Researcher: The target is a putative GNAT family acetyltransferase from Kribbella: MDNDDVTVADAPEHHRYEARDASGALMGIATYRRTSDHITFLHTETMPEFQGRGVAGKVARQSLEDARAAGIKVRPACPYYIQYFEKHPEYADLLEGVAS

The starting antibody Fv, with heavy (H:) and light (L:) chains each numbered sequentially, is: VH: EVQLQQSGPELVQPGASVKISCKTSGYGFSIQRHHWVKQSHGKSLEWIGGILPLIGKISYKQSFKDKATLTVDKSSSTAYMELNSLTSEDSAVYYCATDVEDYWGQGTLVTVSA VL: DILLTQSPAILSVSPGERVSFSCRASQSIEDELHWFQQRINGSPRLLIEYASEPVSGIPSRFSGSGSGTDFTLTINSVESEDIADYYCQQGYTFRYTFGSGTKLEIK

Structure prediction before any mutation:
């Protein structure tokens, strides 16, 4: 139910990924800094009314899939992304210093 | 929150080895890059090397390649640096740090006495 | 490896003056330049990350600017507690490098 209503997209004008529901309401964010070689995720936040619905996980998954598709490495610098990599070792190839 | 706690000061003889520990409390030990930095008295900071535990990536500054050995113990969330064949030029404060910029250990003073 | 050149080696100023610290990289590091303060007998303390972003708890008199190869740390109005060494550090590559530092003295 909640998973089907969540759209995650990069908002480069705000230097963040955004999760939105079908009405366009902002559910959560992951802010970042990007260079030509890597993206560093600095802060993750889920809006209070959307907590407990897996929003942060959907943002993390989409952002990591995008990084893989772009050939860009990832530096997890916020607590959520650090824990996400621990729980999802299938993304370990994205960590800087790993040959693809 | 991540915190780094280093082992205490060492007074050692020339030719000996020393192993400094850096325990990470909190989360993320395996996916953070753990760096070691030397600061000789009155001198600037010098990167020694770094290790990324999850994938076993290790890199050293060339001048430390035969001096320092970086290891980890994932079960205790502890990074280690061993310095071998100590001379007076190895007397320094040694810091551990992670790739999150706010997290440096308190430093470990190593004194190599004649 | 990426060289960071800090200048000058020593800055000597009076309380209340504006002071600027320079760091130049041997190649572009985009915005991945970080500034540290180290007081005598203290550990390094992060002031500014990513060239221009003050970390939480840092006095507002500290600011950073620059991108690419040329970077500046500024103290708008120096206080006596700012007596310290200041280092730049690049985190662009896995192989970190540091500048040689600038010593700030207060007259």
């Amino acid at each position: 139910m909640d998973n089907d209503d969540v759209t995650v997209a990069d908002a480069p004008e705000h230097h963040r990924y955004e999760a939105r529901d079908a009405s366009g309401a902002l559910m959560g964010i992951a802010t970042y800094r990007r260079t030509s070689d890597h993206i560093t995720f600095l802060h993750t936040e889920t809006m209070p009314e959307f907590q407990g619905r897996g929003v942060a996980g959907k943002v993390a998954r989409q952002s990591l899939e995008d990084a893989r598709a772009a050939g860009i490495k990832v530096r997890p610098a916020c607590p959520y992304y650090i824990q996400y990599f621990e729980k999802h070792p299938e993304y370990a190839d994205l960590l800087e210093g790993v040959a693809s | 929150e991540v915190q780094l706690q280093q082992s205490g000061p060492e007074l050692v003889q020339p030719g000996a080895s020393v192993k400094i520990s850096c325990k990470t409390s909190g989360y993320g030990f395996s996916i953070q890059r753990h760096h070691w930095v030397k600061q000789s008295h009155g001198k600037s900071l010098e990167w020694i090397g770094g290790i990324l535990p999850l994938i076993g990536k290790i890199s050293y500054k060339q001048s430390f390649k035969d001096k320092a050995t970086l290891t980890v113990d994932k079960s205790s969330s502890t990074a280690y640096m061993e310095l071998n064949s100590l001379t007076s030029e190895d007397s320094a404060v040694y810091y551990c740090a992670t790739d999150v910029e706010d997290y440096w250990g308190q430093g470990t003073l190593v004194t190599v006495s004649a | 490896d990426i060289l960071l050149t800090q200048s000058p080696a020593i800055l000597s100023v009076s309380p209340g003056e504006r002071v600027s610290f320079s760091c130049r990289a041997s190649q572009s590091i985009e915005d991945e330049l970080h500034w540290f303060q180290q007081r005598i007998n203290g550990s390094p303390r992060l002031l500014i990350e990513y060239a221009s972003e003050p970390v939480s708890g840092i006095p507002s008199r500290f600011s950073g600017s620059g991108s690419g190869t040329d970077f500046t740390l500024t103290i708008n109005s120096v206080e006596s507690e700012d007596i310290a060494d200041y280092y730049c550090q690049q985190g662009y590559t896995f192989r970190y490098t540091f500048g040689s530092g600038t010593k700030l003295e207060i007259k």

Modeller: All structures and outcomes here are computed predictions, with no experimental confirmation.

Researcher: Is the H:F29->H + L:E32->D mutant predicted to be the better binder?

Modeller: No, predicted worse. H:F29 only grazes target E86, but L:E32 rests against target T35, hydrogen-bonds to H38 and forms a salt bridge with R75. Aspartate keeps the charge but may be too short to reach those partners, though the mutant's placement is too uncertain to tell.

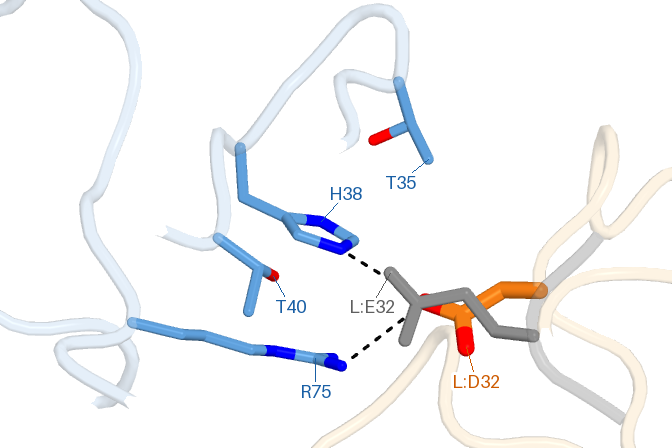
L:E32->D beside target T35, H38 and R75, with the old side chain gray, the new one orange and target residues blue. Here and below, any dashes link polar atoms that lie close in one sampled model; the text counts only contacts that most of the models share.

Researcher: Weaker or stronger with H:Y27->F + H:R33->D + L:E53->D?

Modeller: Weaker, as modelled. In the parent sequence, H:Y27 lies against target P79 and I82, H:R33 brushes target E96, and L:E53 pairs with target R33. The mutations remove a hydroxyl, put an acid near an acid and shorten a salt-bridge partner. Any could hurt, and there is no reliable structure to distinguish them.

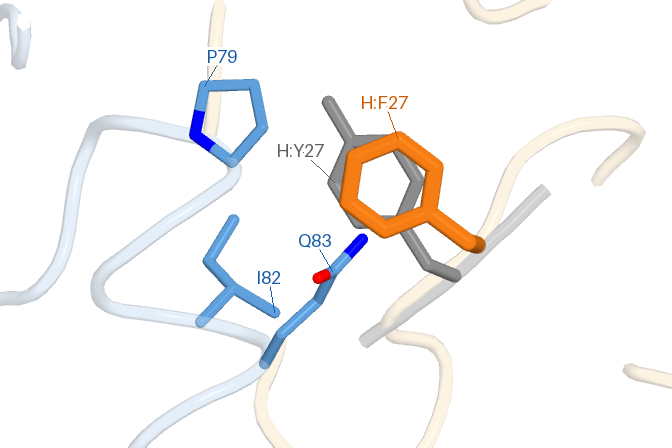
H:Y27->F beside target P79, I82 and Q83.

Researcher: Is the binder improved by L:F94->Y + L:Y96->W?

Modeller: It appears so in the prediction, and both mutations enter the parent sequence. Neither old residue has a steady target contact. L:Y94 now lightly touches target R75 and E96, L:W96 still makes no lasting contact, and H:L52 loses its packing against target L95. These contacts don't explain the gain.

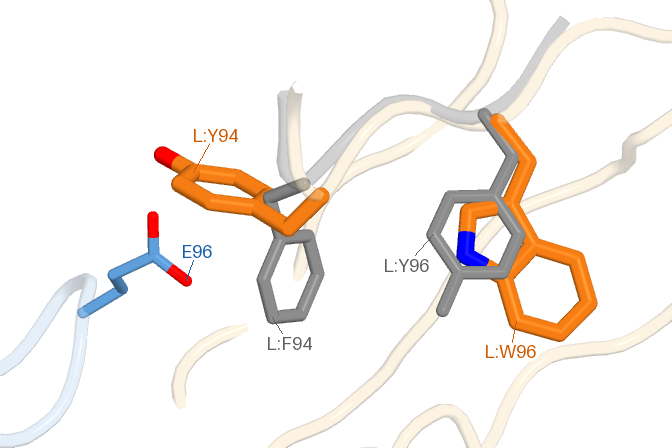
L:F94->Y + L:Y96->W with target E96.

Researcher: I only have budget for mutants that improve binding. Does H:Y27->T + H:G28->A + H:V100->A qualify?

Modeller: It doesn't; predicted binding drops sharply. H:Y27 covers target P79, I82 and Q83, the H:G28 backbone hydrogen-bonds to target E86, and H:V100 meets target I82. The mutant has no dependable pose. Smaller side chains at H:27 and H:100 may uncover this helical patch, while alanine could restrict the backbone at H:28.

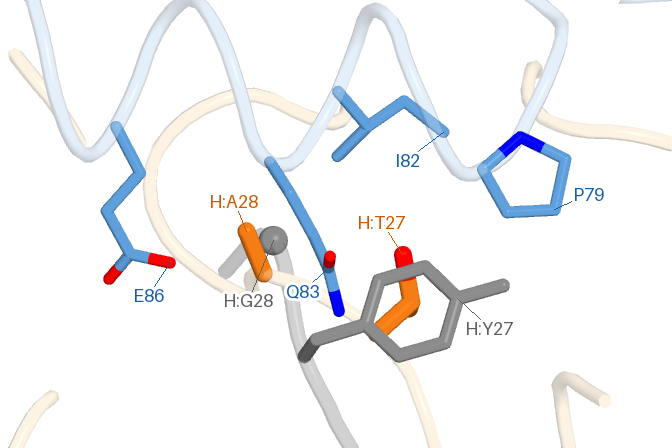
H:Y27->T + H:G28->A beside target P79, I82, Q83 and E86.

Researcher: How does H:G28->N + H:I31->T + H:E101->W affect affinity?

Modeller: Predicted affinity decreases greatly. Besides the H:G28 backbone bond, the parent sequence has H:I31 against target F85, E86 and L95, and H:E101 against target I82. Threonine may suit that largely nonpolar surface poorly, tryptophan may crowd it, and losing glycine may reshape CDR-H1. The new contacts can't be assigned with confidence.

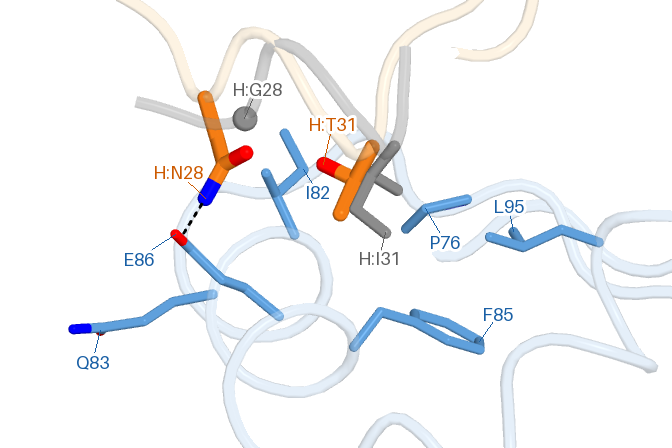
H:I31->T + H:G28->N beside target I82, F85, E86 and L95.

Researcher: Is H:R33->Q + L:E32->A + L:E53->L predicted to bind better?

Modeller: No, predicted far worse, with no settled binding position. Beforehand, H:R33 hydrogen-bonds to the backbone of target E96, L:E32 engages target T35, H38 and R75, and L:E53 pairs with target R33. Alanine and leucine cannot form those salt bridges, which may explain the loss, although no single mutation is isolated.

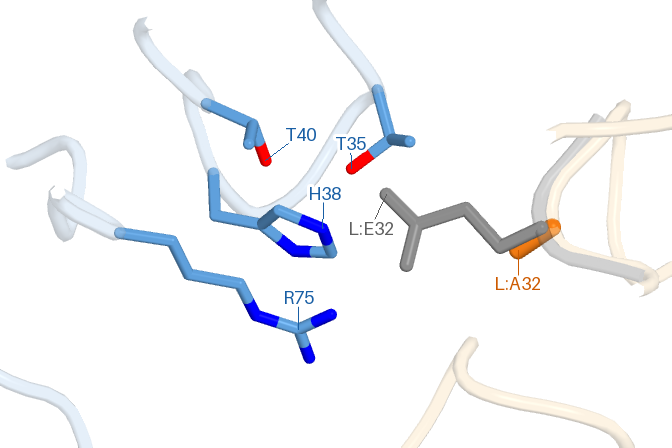
L:E32->A, overlaid on the parent sequence's pose, with target T35, H38 and R75.

Researcher: Weaker or stronger with H:R33->M + L:Y50->A + L:T93->K?

Modeller: Much weaker, by prediction. Methionine cannot replace the H:R33 side-chain bond to target E96, and alanine lacks the L:Y50 ring that lies on target R33 and L42. L:T93 just reaches target R75, so lysine there might be repelled. These are inferences, since the mutant cannot be placed reliably.

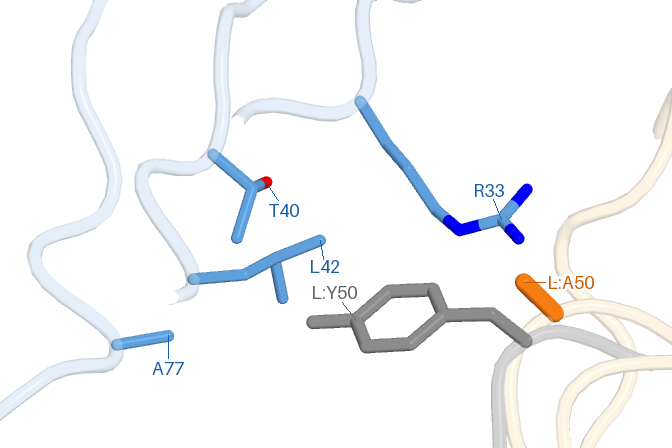
L:Y50->A, overlaid on the parent sequence's pose, with target R33, T40 and L42.

Researcher: Is the binder improved by H:S30->T + H:E101->I + L:S52->R?

Modeller: It appears so; predicted binding improves, and all three carry forward. H:30 has no steady contact either way. H:I101 lacks the glutamate's contact with target I82, and L:R52 puts a positive charge near target R33, which serine only grazed. Packing also disappears between H:V100 and target I82, and between L:E32 and target H38. Removing an acid from a nonpolar surface may help, but the contacts don't account for the improvement.

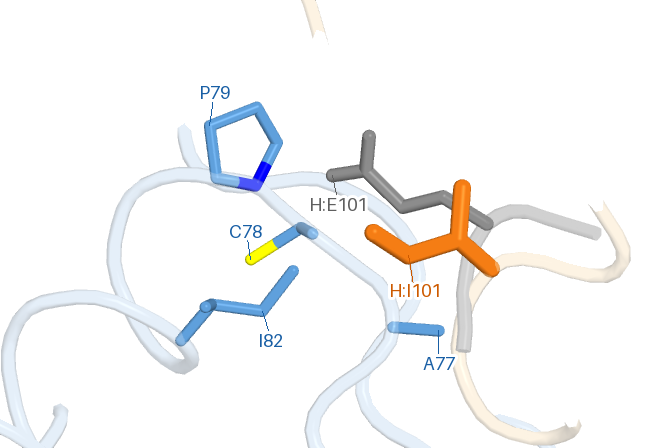
H:E101->I with target A77, C78, P79 and I82.

Researcher: Does H:R33->Q + L:E32->A + L:Y92->L qualify for my budget?

Modeller: It doesn't; computed binding falls steeply, and no trustworthy pose emerges. L:Y92 normally leans on target T35 while its backbone bonds to target R75, both also partners of L:E32. Changing the two together may undo that cluster. The H:R33 bond to target E96 could be affected too.

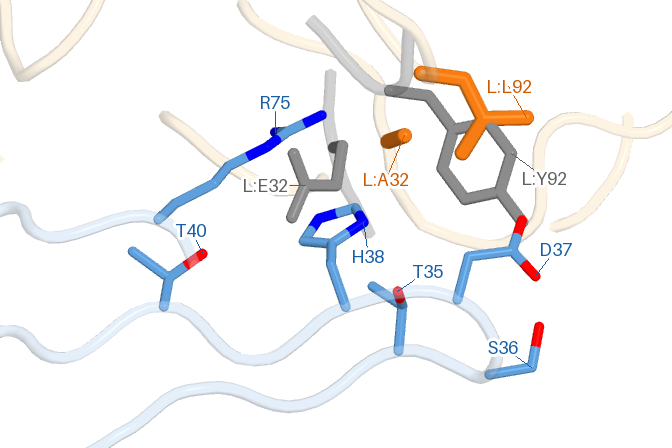
L:Y92->L + L:E32->A, overlaid on the parent sequence's pose, with target T35, H38 and R75.

Researcher: Evaluate the effect of H:I55->K + H:I58->T + H:V100->N on affinity.

Modeller: Predicted affinity increases, and this becomes the parent sequence. In CDR-H3, H:V100 only skims target P76 and A77, whereas asparagine sits against P76 and hydrogen-bonds to its backbone. H:K55 keeps the contact with target V98, and H:58 has no steady partner before or after. H:I101 now meets target A77 and C78, and H:Q32 meets target I82, although H:K57 and L:E30 lose their bonds to target G97 and S36, respectively. An amide plausibly suits exposed backbone better than valine does, but the gain belongs to the set.

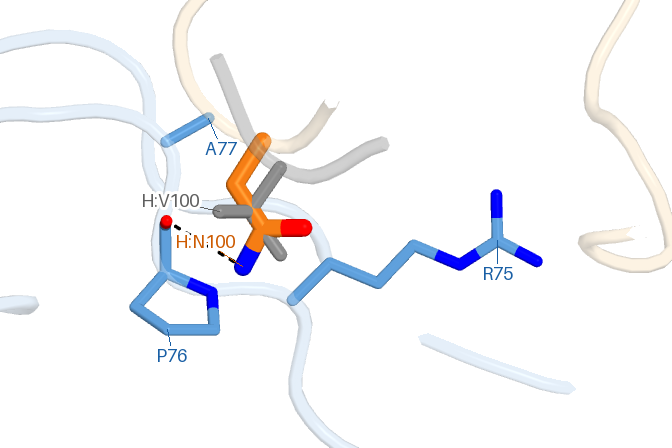
H:V100->N beside target R75, P76 and A77.

Researcher: Is H:G28->V + L:Y50->A + L:T93->E predicted to be the better binder?

Modeller: No, predicted far worse. Branched valine may distort the H:G28 backbone that bonds to target E86, and alanine again removes the ring lying on target R33 and L42. Glutamate at L:93 could attract nearby target R75, but it doesn't rescue the combination, whose geometry remains uncertain.

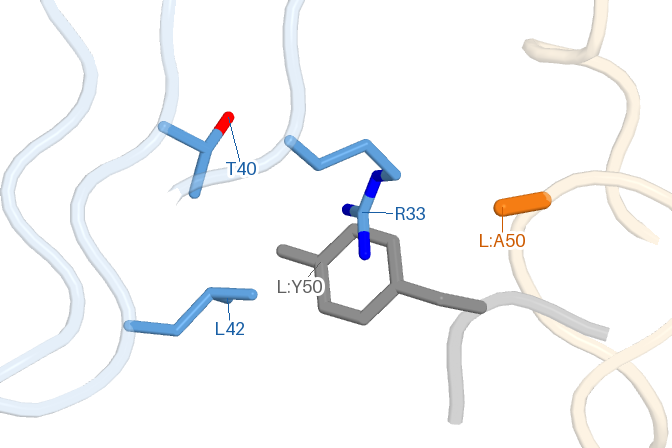
L:Y50->A beside target R33, T40 and L42.

Researcher: Weaker or stronger with H:N100->V + L:Y50->E + L:Y92->L?

Modeller: Much weaker, as modelled. H:V100 loses the bond to target P76, and the recent packing by H:Q32 and H:I101 disappears. L:E50 gains a salt bridge with target R33 but leaves target L42. L:L92 gives up the tyrosine's packing on target T35 and H38 and its backbone bond to R75, only grazing target H38 and E96. A new charge pair apparently cannot repay those losses.

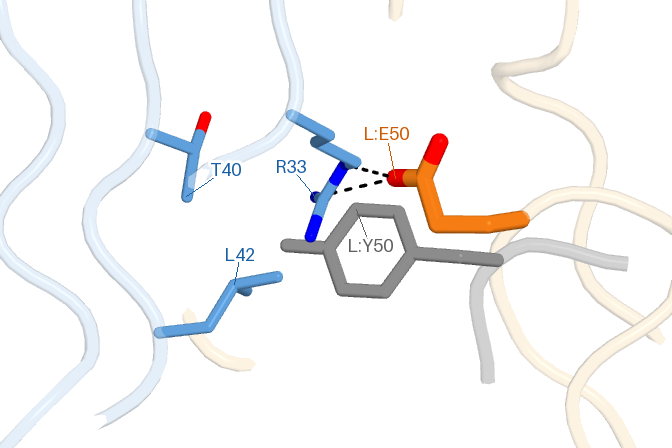
L:Y50->E beside target R33, T40 and L42.

Researcher: Is the binder improved by H:R33->Q + L:D31->S + L:E53->L?

Modeller: It appears so in the prediction, and all three join the parent sequence. Where arginine bonds to the backbone of target E96, H:Q33 bonds to the backbones of target E96 and V98 and rests on G97. H:L52 also reaches target G97, and H:K55 bonds to the backbones of target A92 and L95. The shorter, neutral amide may let this target loop settle closer.

Meanwhile, L:S31 and L:L53 give up their salt bridges to target R33, and L:Y50 stops packing on it, so those contacts look dispensable. H:R33->Q and L:E53->L previously fared badly alongside L:E32->A, which casts suspicion on that alanine, though the parent sequence differs.

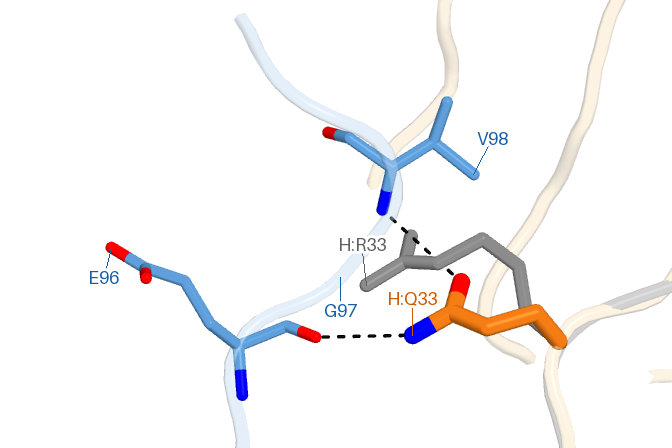
H:R33->Q beside target E96, G97 and V98.

Researcher: Does H:I31->V + H:D99->N + L:Y92->L earn a place in my budget?

Modeller: It doesn't; expected binding goes down. H:V31 keeps isoleucine's partners, and H:N99 gains a contact with target R75 that aspartate lacks. However, L:L92 again loses the packing on target T35 and H38 and the backbone bond to R75, while the heavy chain loses contacts with target G97 and A92. Every mutant with L:Y92->L fares worse, suggesting the ring helps position CDR-L3.

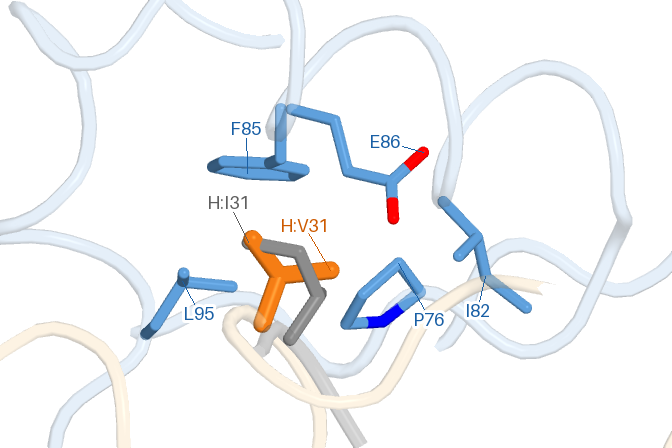
H:I31->V beside target I82, F85, E86 and L95.

Researcher: What does H:I31->V + H:K57->S + L:E32->A do to affinity?

Modeller: Predicted affinity decreases greatly. H:V31 again keeps its partners, and H:57 touches the target only lightly as either residue. L:A32 loses the hydrogen bond to target H38 and the salt bridge with R75, while H:L52 leaves target G97 and H:K55 loses its bonds to the target backbone. Removing the glutamate is the likeliest cause, since every mutant replacing it fares worse, though it is never changed alone.

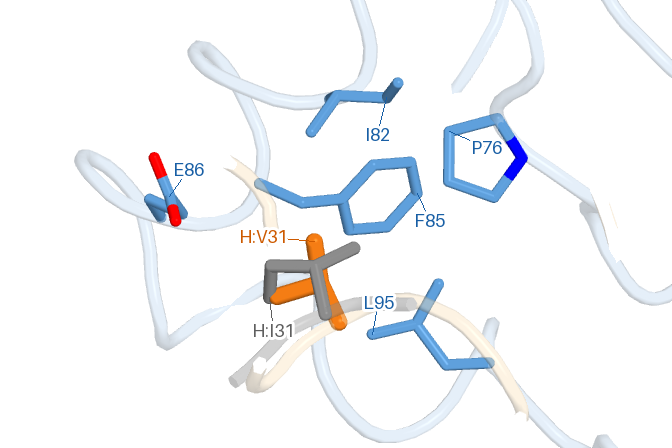
H:I31->V with target P76, I82, F85, E86 and L95.

Researcher: Which design is best overall?

Modeller: The parent sequence that takes in H:R33->Q + L:D31->S + L:E53->L. It also carries H:S30->T + H:I55->K + H:I58->T + H:V100->N + H:E101->I + L:S52->R + L:F94->Y + L:Y96->W. Its interface is confidently modelled, and it is predicted to bind far better than the start: VH: EVQLQQSGPELVQPGASVKISCKTSGYGFTIQQHHWVKQSHGKSLEWIGGILPLKGKTSYKQSFKDKATLTVDKSSSTAYMELNSLTSEDSAVYYCATDNIDYWGQGTLVTVSA VL: DILLTQSPAILSVSPGERVSFSCRASQSIESELHWFQQRINGSPRLLIEYARLPVSGIPSRFSGSGSGTDFTLTINSVESEDIADYYCQQGYTYRWTFGSGTKLEIK

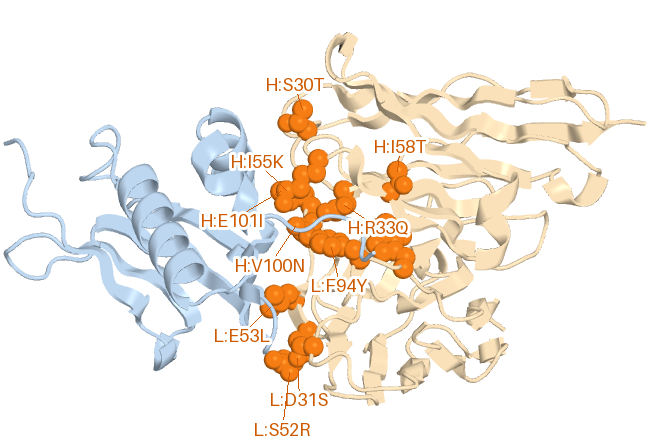
The final complex, with the target pale blue, the binder pale orange and side chains that differ from the start as orange spheres.

Researcher: What does this target want from a binder?

Modeller: The predictions favor holding three regions, though the roles are inferred from combined mutations. Around target T35, H38 and R75, they favor a full-length glutamate at L:32 and tyrosine at L:92, with the L:G91 and L:Y92 backbones bonding to R75. Nearby, the L:Y50 ring covers target T40 and L42.

Along target P79 to E86, they favor nonpolar packing from H:Y27, H:I31 and H:I101, with glycine at H:28 supplying a backbone bond. Asparagine at H:100 fits alongside, ending up against target R75 and A77.

Along target A92 to A99, they favor side chains that hydrogen-bond to backbone, such as H:Q33, H:K55 and H:S59, with H:W47 and L:Y94 against target V98.

They disfavor combinations that shorten L:E32, replace H:G28 or strip the rings from H:Y27, L:Y50 or L:Y92. Salt bridges to target R33 appear optional, and not worth the loss of aromatic packing.